The target is the cell division protein BolA from Gammaproteobacteria.

Target sequence: MQANELQQVLESKLTDCQVIVNGDDGRHFEVIAIGEVFATLSPVKKQQHVYSGLNELISSGAVHAVQIRTYTPEQWKDAEKLRVG

Starting antibody Fv, numbered sequentially along each chain: VH: EVQLVESGGGLVQPGGSLRLSCAASGFTLSDYMMNWVRQAPGKGLEWVGEIDYVHYNPTTHYAESVKGRFTISRDDSKNSLYLQMNSLKTEDTAVYYCARLLREIDLRKGFLIAFDPWGQGTTVTVSS VL: DIVMTQTPLSLSVTPGQPASISCKSSQSFNDILARGALNWVLQKPGQSPQRLIYEVSKRASGVPDRFSGSGSGTDFTLKISRVEAEDVGVYYCMQLFDWPTFGQGTKLEIK

The two are predicted to dock like this:
Amino acid sequence: MQANELQQVLESKLTDCQVIVNGDDGRHFEVIAIGEVFATLSPVKKQQHVYSGLNELISSGAVHAVQIRTYTPEQWKDAEKLRVG
Amino acid sequence: EVQLVESGGGLVQPGGSLRLSCAASGFTLSDYMMNWVRQAPGKGLEWVGEIDYVHYNPTTHYAESVKGRFTISRDDSKNSLYLQMNSLKTEDTAVYYCARLLREIDLRKGFLIAFDPWGQGTTVTVSS
Amino acid sequence: DIVMTQTPLSLSVTPGQPASISCKSSQSFNDILARGALNWVLQKPGQSPQRLIYEVSKRASGVPDRFSGSGSGTDFTLKISRVEAEDVGVYYCMQLFDWPTFGQGTKLEIK
């Protein structure tokens, strides 16, 4: 599965978040989710929220491994300055 | 080899302040959610608080018992975590540990969600 | 807060015999991520805590296979099939699903 395809699926399912997906091997993905919802959630509950958009892809085997990072929109302003492209 | 080393513990009177440090080696501390956990003499482990991996305006959360008195921060240039403790009480007497939160999720291989490593601890004694 | 309750709080075991420690949570962990955040930690005498079991039943690197974890819902168990002298210490269950909480600890001694 390509990273841009996974990004489109997640954005359609997680309407409260902006989603950015990176991955160059089609198996291991970095998922960045940006939303106000993450301001008060525990680490595992942040994972749960993003995983709600991944269930079918994981059960089908289309996605093997994800690293999930979450940000509020304010936090993302600074974080995106450190990324290329 | 990943390692955490705490320092800055000592004897302080009630109402006083103390700043603990936690130096990380073998990994970039700001890539992880970092936690403080304490252990009063002869007692069990108690979570104190957490700081996330965000460089600008990181989110912190605290146990109710320390909220408003303790502040977690970090200095990315020194690869170090800090715990500022104010308005100390005798019940804050404990060994203080820092711990890295691992979060490696693979639904085929399993979910590694755990504190690893833990530091060696630094002792804070709050006594008249 | 999710309360984690361990029994027994103290355990004295003849070397070579089995040991079993129970941990009960105040909230059910049926979701796969909630179960993924259920851990056992060992604190040997004079040492800091160290990771023992994660995801209910998976041994951390270097943990002997005589240690096993099991459970679901609110009931979790750590078993040692044959206790050895190096196993002495305090065992904690803990959860990382919500803000972290620990059981009271179970002190394991050799008699």

Every structure and outcome here is a prediction, and none rests on a binding measurement.

What happens with V to E at position H:54, where H: marks the antibody's heavy chain, L: its light chain, and target residues carry no prefix? The valine, in CDR-H2, rests against Y71 and Q75. The variant scores below the starting design, which remains the reference, our best design so far. The glutamate cannot be placed reliably, so we can only suspect that a charge is unwelcome beside the Y71 ring.

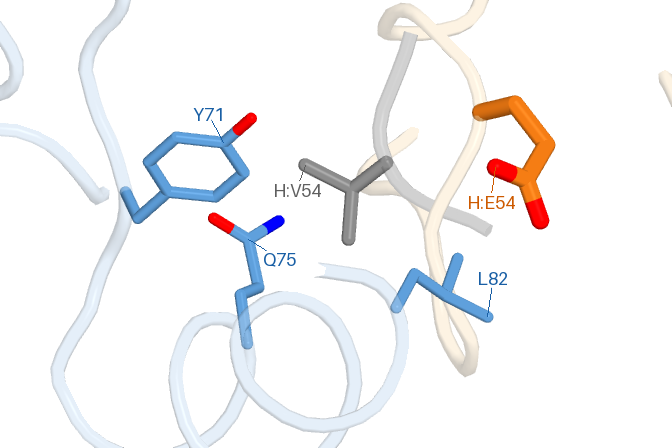
V to E at position H:54, overlaid on the earlier pose near Y71, Q75 and L82, with the old side chain gray, the new one orange and target residues blue. Only one of the repeated predictions is pictured each time, with dashes for its possible hydrogen bonds; the discussion ignores those that don't recur across predictions.

How about E to I at position H:50, where a CDR-H2 glutamate lies against P43? This edit scores above the reference and is carried forward. The isoleucine only grazes P43, while elsewhere H:D31 gains a salt bridge with R69 and H:D106 meets A65. A proline ring offers a carboxylate no partner, so the benefit may come from removing a poorly satisfied charge.

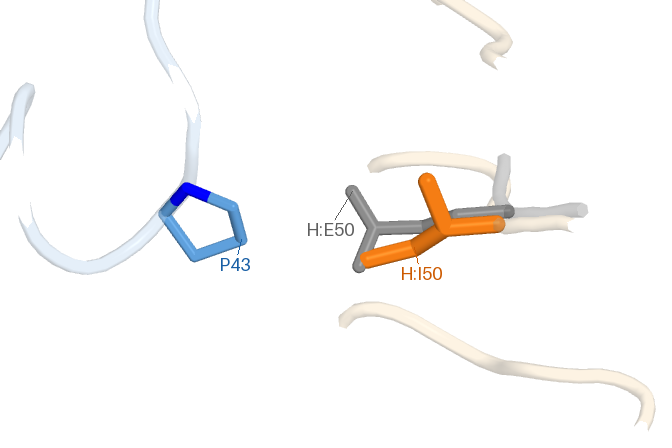
E to I at position H:50, beside P43.

H:L101 in CDR-H3 also leans on P43, so what follows from L to N at position H:101? The design scores below the reference, and leucine stays. Asparagine keeps no stable hold on the target. Although H:N57 gains a hydrogen bond to E74, CDR-H3 loses contacts with H64, A65 and V66. The leucine probably both covers the proline and steadies its own loop.

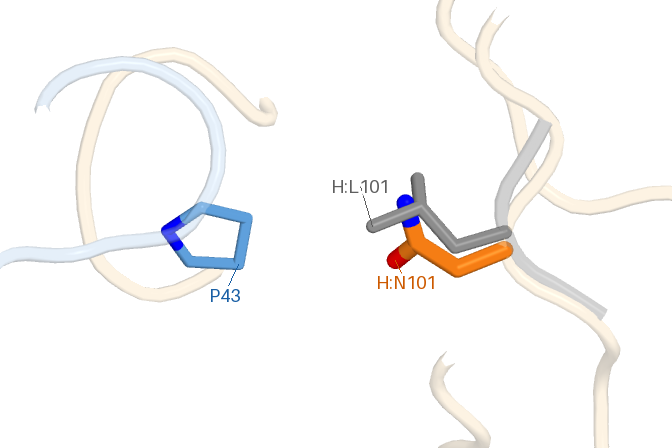
L to N at position H:101, beside P43.

Does branching matter in I to L at position H:105? This CDR-H3 isoleucine touches Y51 and V66, and its backbone hydrogen-bonds to that of V66. The variant scores about level with the reference and is set aside. Leucine touches both residues without the backbone bond, while H:F111 shifts from Y51 to Q47 and H:Y53 leaves Y71. Either hydrophobic shape seems acceptable.

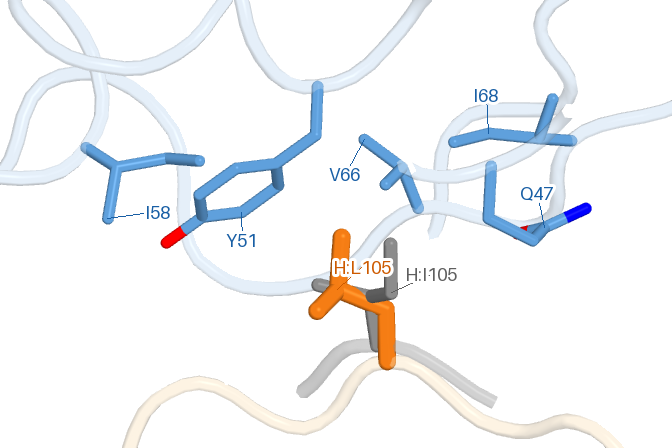
I to L at position H:105, among Q47, Y51, I58, V66 and I68.

What of L to M at position L:33, where a CDR-L1 leucine sits against Y51? It scores much the same, so the reference stands. Methionine reaches V44, Q47 and Q48 as well as Y51, and H:Y56 picks up L82. Wider contact need not improve predicted binding, perhaps because holding a flexible side chain still has a cost.

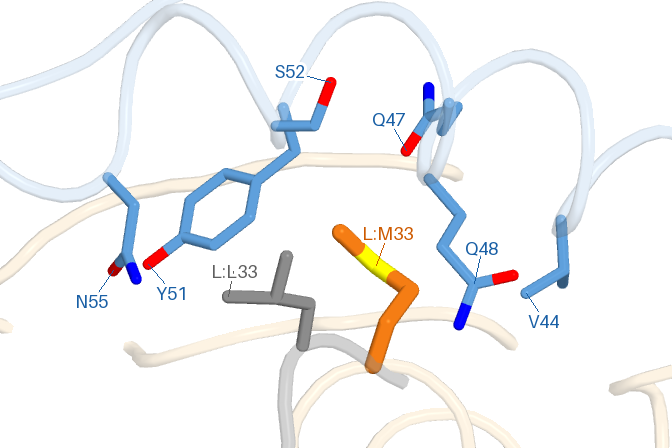
L to M at position L:33, with V44, Q47, Q48 and Y51.

Back at the valine that meets Y71 and Q75, how does V to W at position H:54 fare? It scores below the reference and is dropped. Tryptophan keeps only Y71. H:D52 gains a salt bridge with K46, but H:N57 loses its backbone hydrogen bond to Q75, and CDR-H3 lets go of H64 and A65. Taken with the glutamate result, this suggests a spot suited to a small nonpolar side chain.

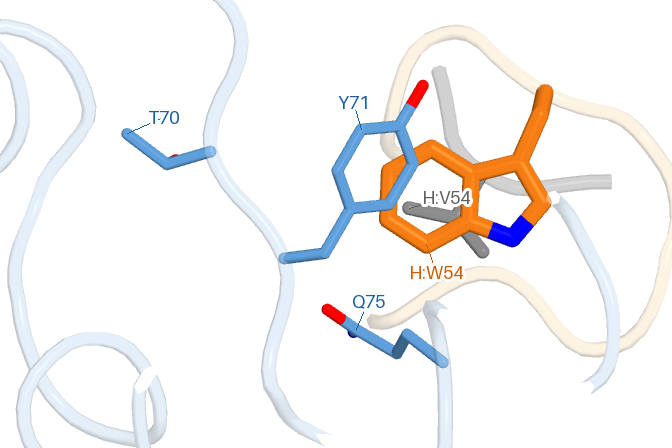
V to W at position H:54, with T70, Y71 and Q75.

The isoleucine at H:50 merely brushes P43, so what do you expect from I to N at position H:50? This round scores far below the reference, and isoleucine is kept. Asparagine makes no lasting target contact. Gone too are the H:D31 salt bridge with R69, the H:N57 backbone bond to Q75 and the H:D106 contact with A65. With glutamate and asparagine both behind isoleucine, nonpolar character appears to matter here even when direct contact is light.

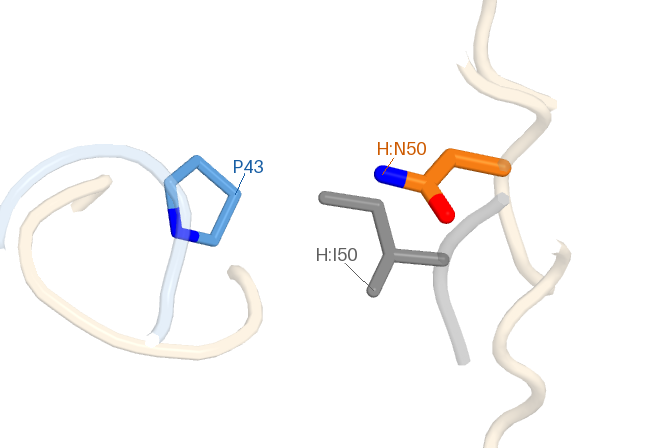
I to N at position H:50, beside P43.

Suppose the leucine against Y51 becomes small and polar, with L to S at position L:33? The design scores about even with the reference, which is retained. Serine hydrogen-bonds to Q48 as L:D31 gives up its own bond to that residue, and H:I105 gains contact with Q47. One bond may simply replace another. Since leucine, methionine and serine fare alike, this position looks permissive.

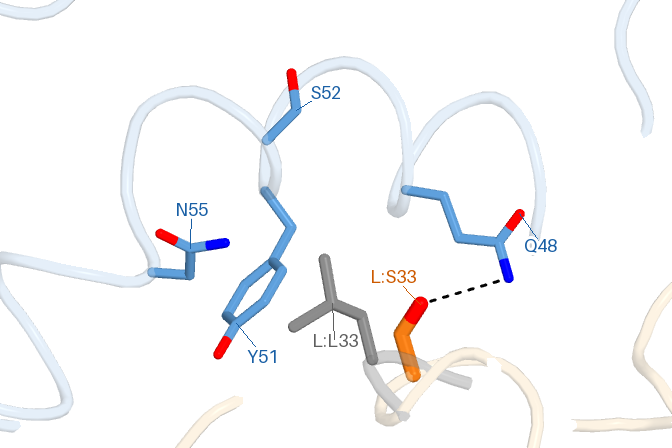
L to S at position L:33, with Q48, Y51, S52 and N55.

In CDR-H1 a methionine lies against P43; what does M to Y at position H:33 do? It scores above the reference and takes its place. Tyrosine keeps the P43 contact and adds a hydrogen bond to K46, while H:I105 gains Q47 and H:L107 gains Y51. Aromatic rings sit well on proline, and that fit, together with the hydroxyl's bond, plausibly outweighs the losses: H:D31 no longer bonds to R69, and H:Y53 parts from Y71.

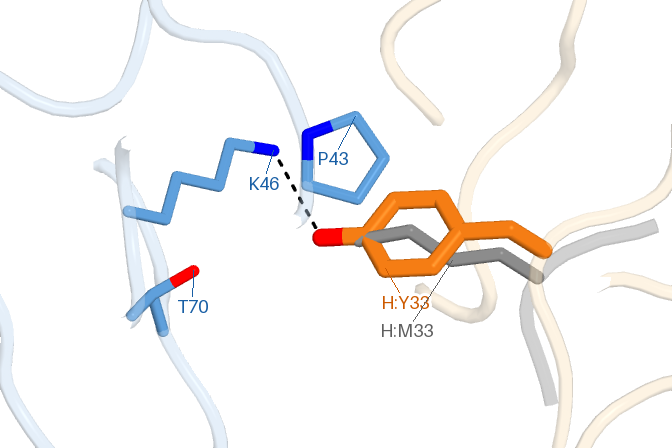
M to Y at position H:33, with P43, K46 and T70.

With that CDR-H1 aspartate now only skimming R69, where does D to N at position H:31 land? It scores roughly the same as the reference and is not adopted. Asparagine has no persistent contact with the target, which suggests that the negative charge contributes little in this setting.

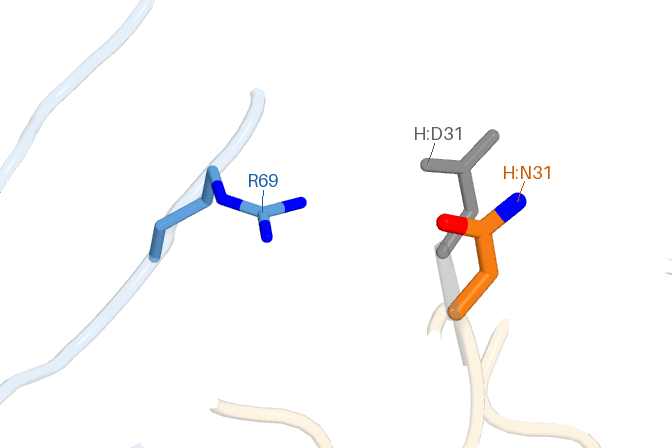
D to N at position H:31, near R69.

What about H to M at position H:55, whose CDR-H2 histidine hardly reaches L82? The variant scores on a par with the reference, so histidine stays. Methionine does settle against L82, a reasonable hydrophobic pairing, but apparently one too minor to change the outcome.

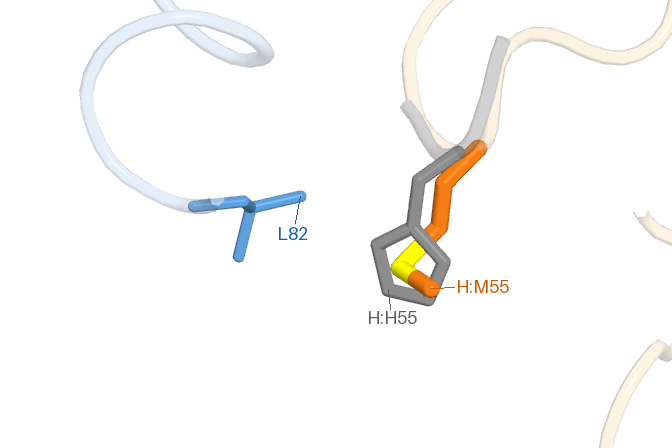
H to M at position H:55, near L82.

Further along CDR-H2, an asparagine hydrogen-bonds to Q75 through its backbone; how does N to R at position H:57 compare? It scores neither clearly above nor below the reference and is left behind. Arginine preserves the backbone bond and lies along E74, forming a salt bridge. Charged groups must shed water to pair, which may cancel the gain.

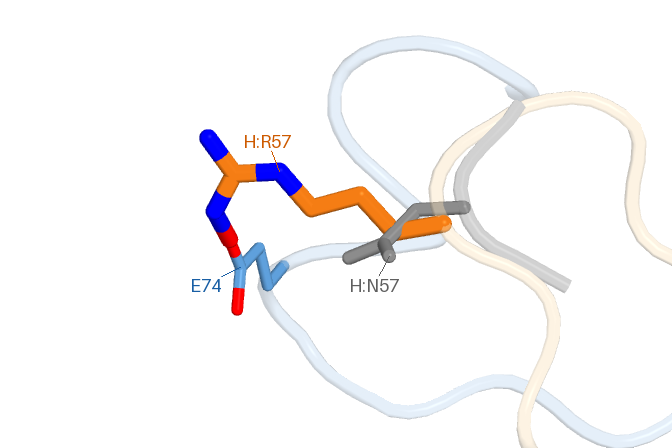
N to R at position H:57, near E74.

What follows from R to L at position H:103, where a CDR-H3 arginine presses against P43 and Q47? The result scores above the reference and becomes the new one. Leucine touches the same residues, so the contacts alone do not explain the difference. Possibly it supplies the useful hydrocarbon surface without bringing a positive charge toward the helix that bears K45 and K46.

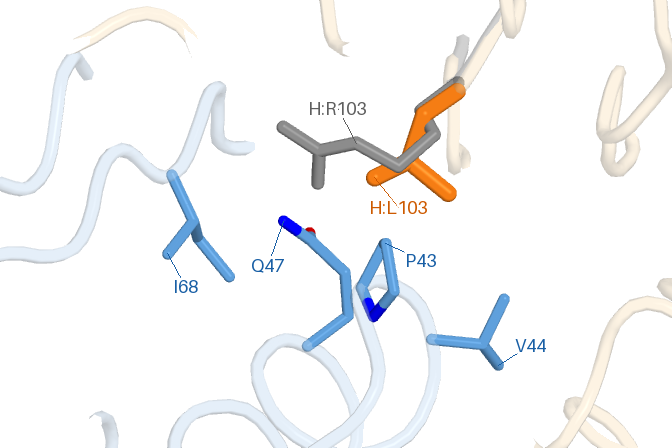
R to L at position H:103, with P43, V44, Q47 and I68.

Another CDR-H3 arginine rests on the target's H64, so what happens with R to G at position H:108? The design scores about level, leaving the reference unchanged. Glycine makes only glancing contact with H64, and H:I105 loses a backbone hydrogen bond to Y51. Neither interaction seems essential to predicted binding.

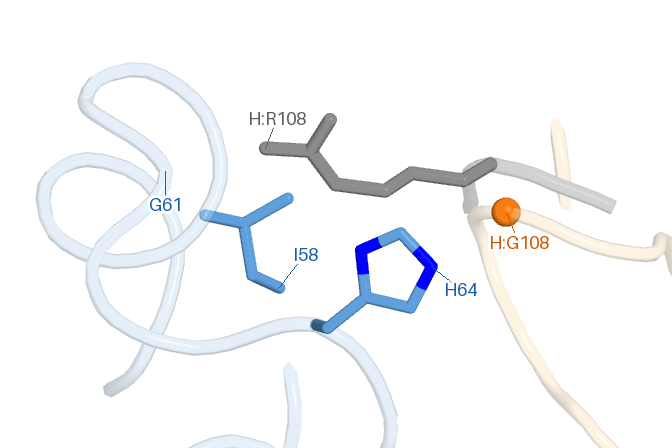
R to G at position H:108, with the target's I58, G61 and H64.

How does T to N at position H:59 turn out, given that this CDR-H2 threonine hydrogen-bonds to Q75? The two designs score alike, and threonine is retained. Asparagine also bonds to Q75, although the H:I105 backbone bond to Y51 disappears. Either small polar side chain can apparently do the job.

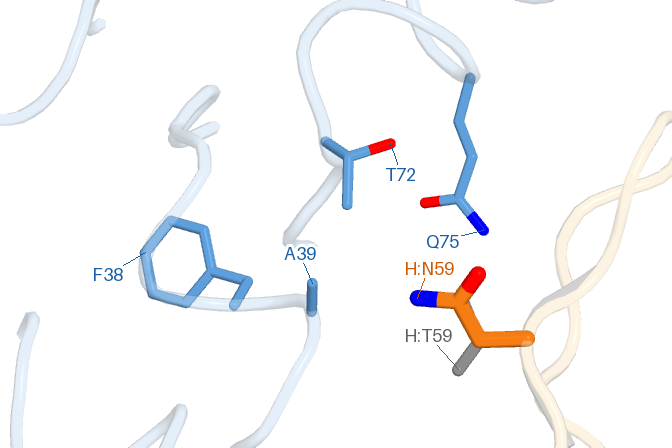
T to N at position H:59, with F38, A39, T72 and Q75.

In the current reference H:H55 sits against L82; what comes of H to T at position H:55? This edit scores close to the reference and is not taken up. Threonine scarcely reaches L82. Alongside the methionine round, this implies that closeness to L82 counts for little at this position.

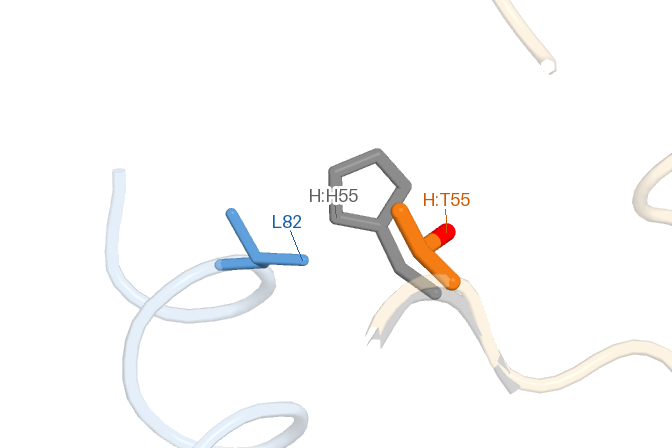
H to T at position H:55, near L82.

The best design overall combines E to I at position H:50, M to Y at position H:33 and R to L at position H:103. It scores far above the start, and its interface is predicted with confidence.

Final sequence: VH: EVQLVESGGGLVQPGGSLRLSCAASGFTLSDYYMNWVRQAPGKGLEWVGIIDYVHYNPTTHYAESVKGRFTISRDDSKNSLYLQMNSLKTEDTAVYYCARLLLEIDLRKGFLIAFDPWGQGTTVTVSS VL: DIVMTQTPLSLSVTPGQPASISCKSSQSFNDILARGALNWVLQKPGQSPQRLIYEVSKRASGVPDRFSGSGSGTDFTLKISRVEAEDVGVYYCMQLFDWPTFGQGTKLEIK

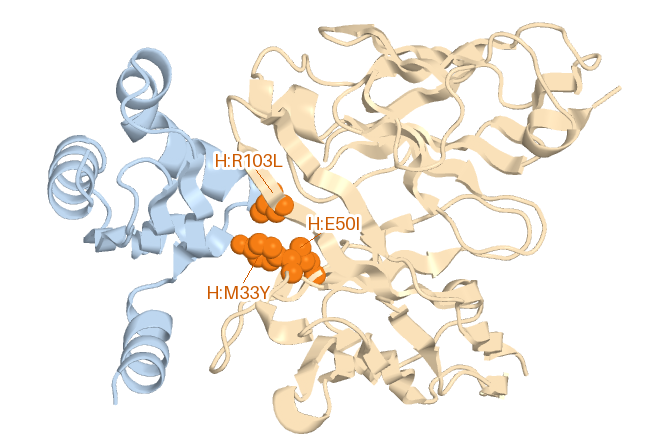
The whole final complex, with the target pale blue, the binder pale orange and side chains that differ from the start as orange spheres.

So what does BolA want from a binder? Above all, the predictions favor uncharged, largely hydrophobic side chains around P43: isoleucine at H:50, leucine at H:101 and H:103, and a tyrosine at H:33 that also hydrogen-bonds to K46. Against Y71 and Q75 they favor a compact valine at H:54, while either isoleucine or leucine serves at H:105 beside Y51.

The modelled interface also includes hydrogen bonds to Q75 from H:D52, H:T59 and the backbone of H:N57. On the light chain, the aromatic L:F97 and L:W99 cover the stretch around S42 and V44, and L:D98 forms a salt bridge with K45, though no round tests these light-chain residues.

The predictions argue against glutamate or asparagine at H:50, asparagine at H:101, arginine at H:103, and an acidic or bulky residue at H:54. They leave latitude at L:33, H:31, H:55, H:57 and H:108, where adding or removing a contact makes little difference to expected binding.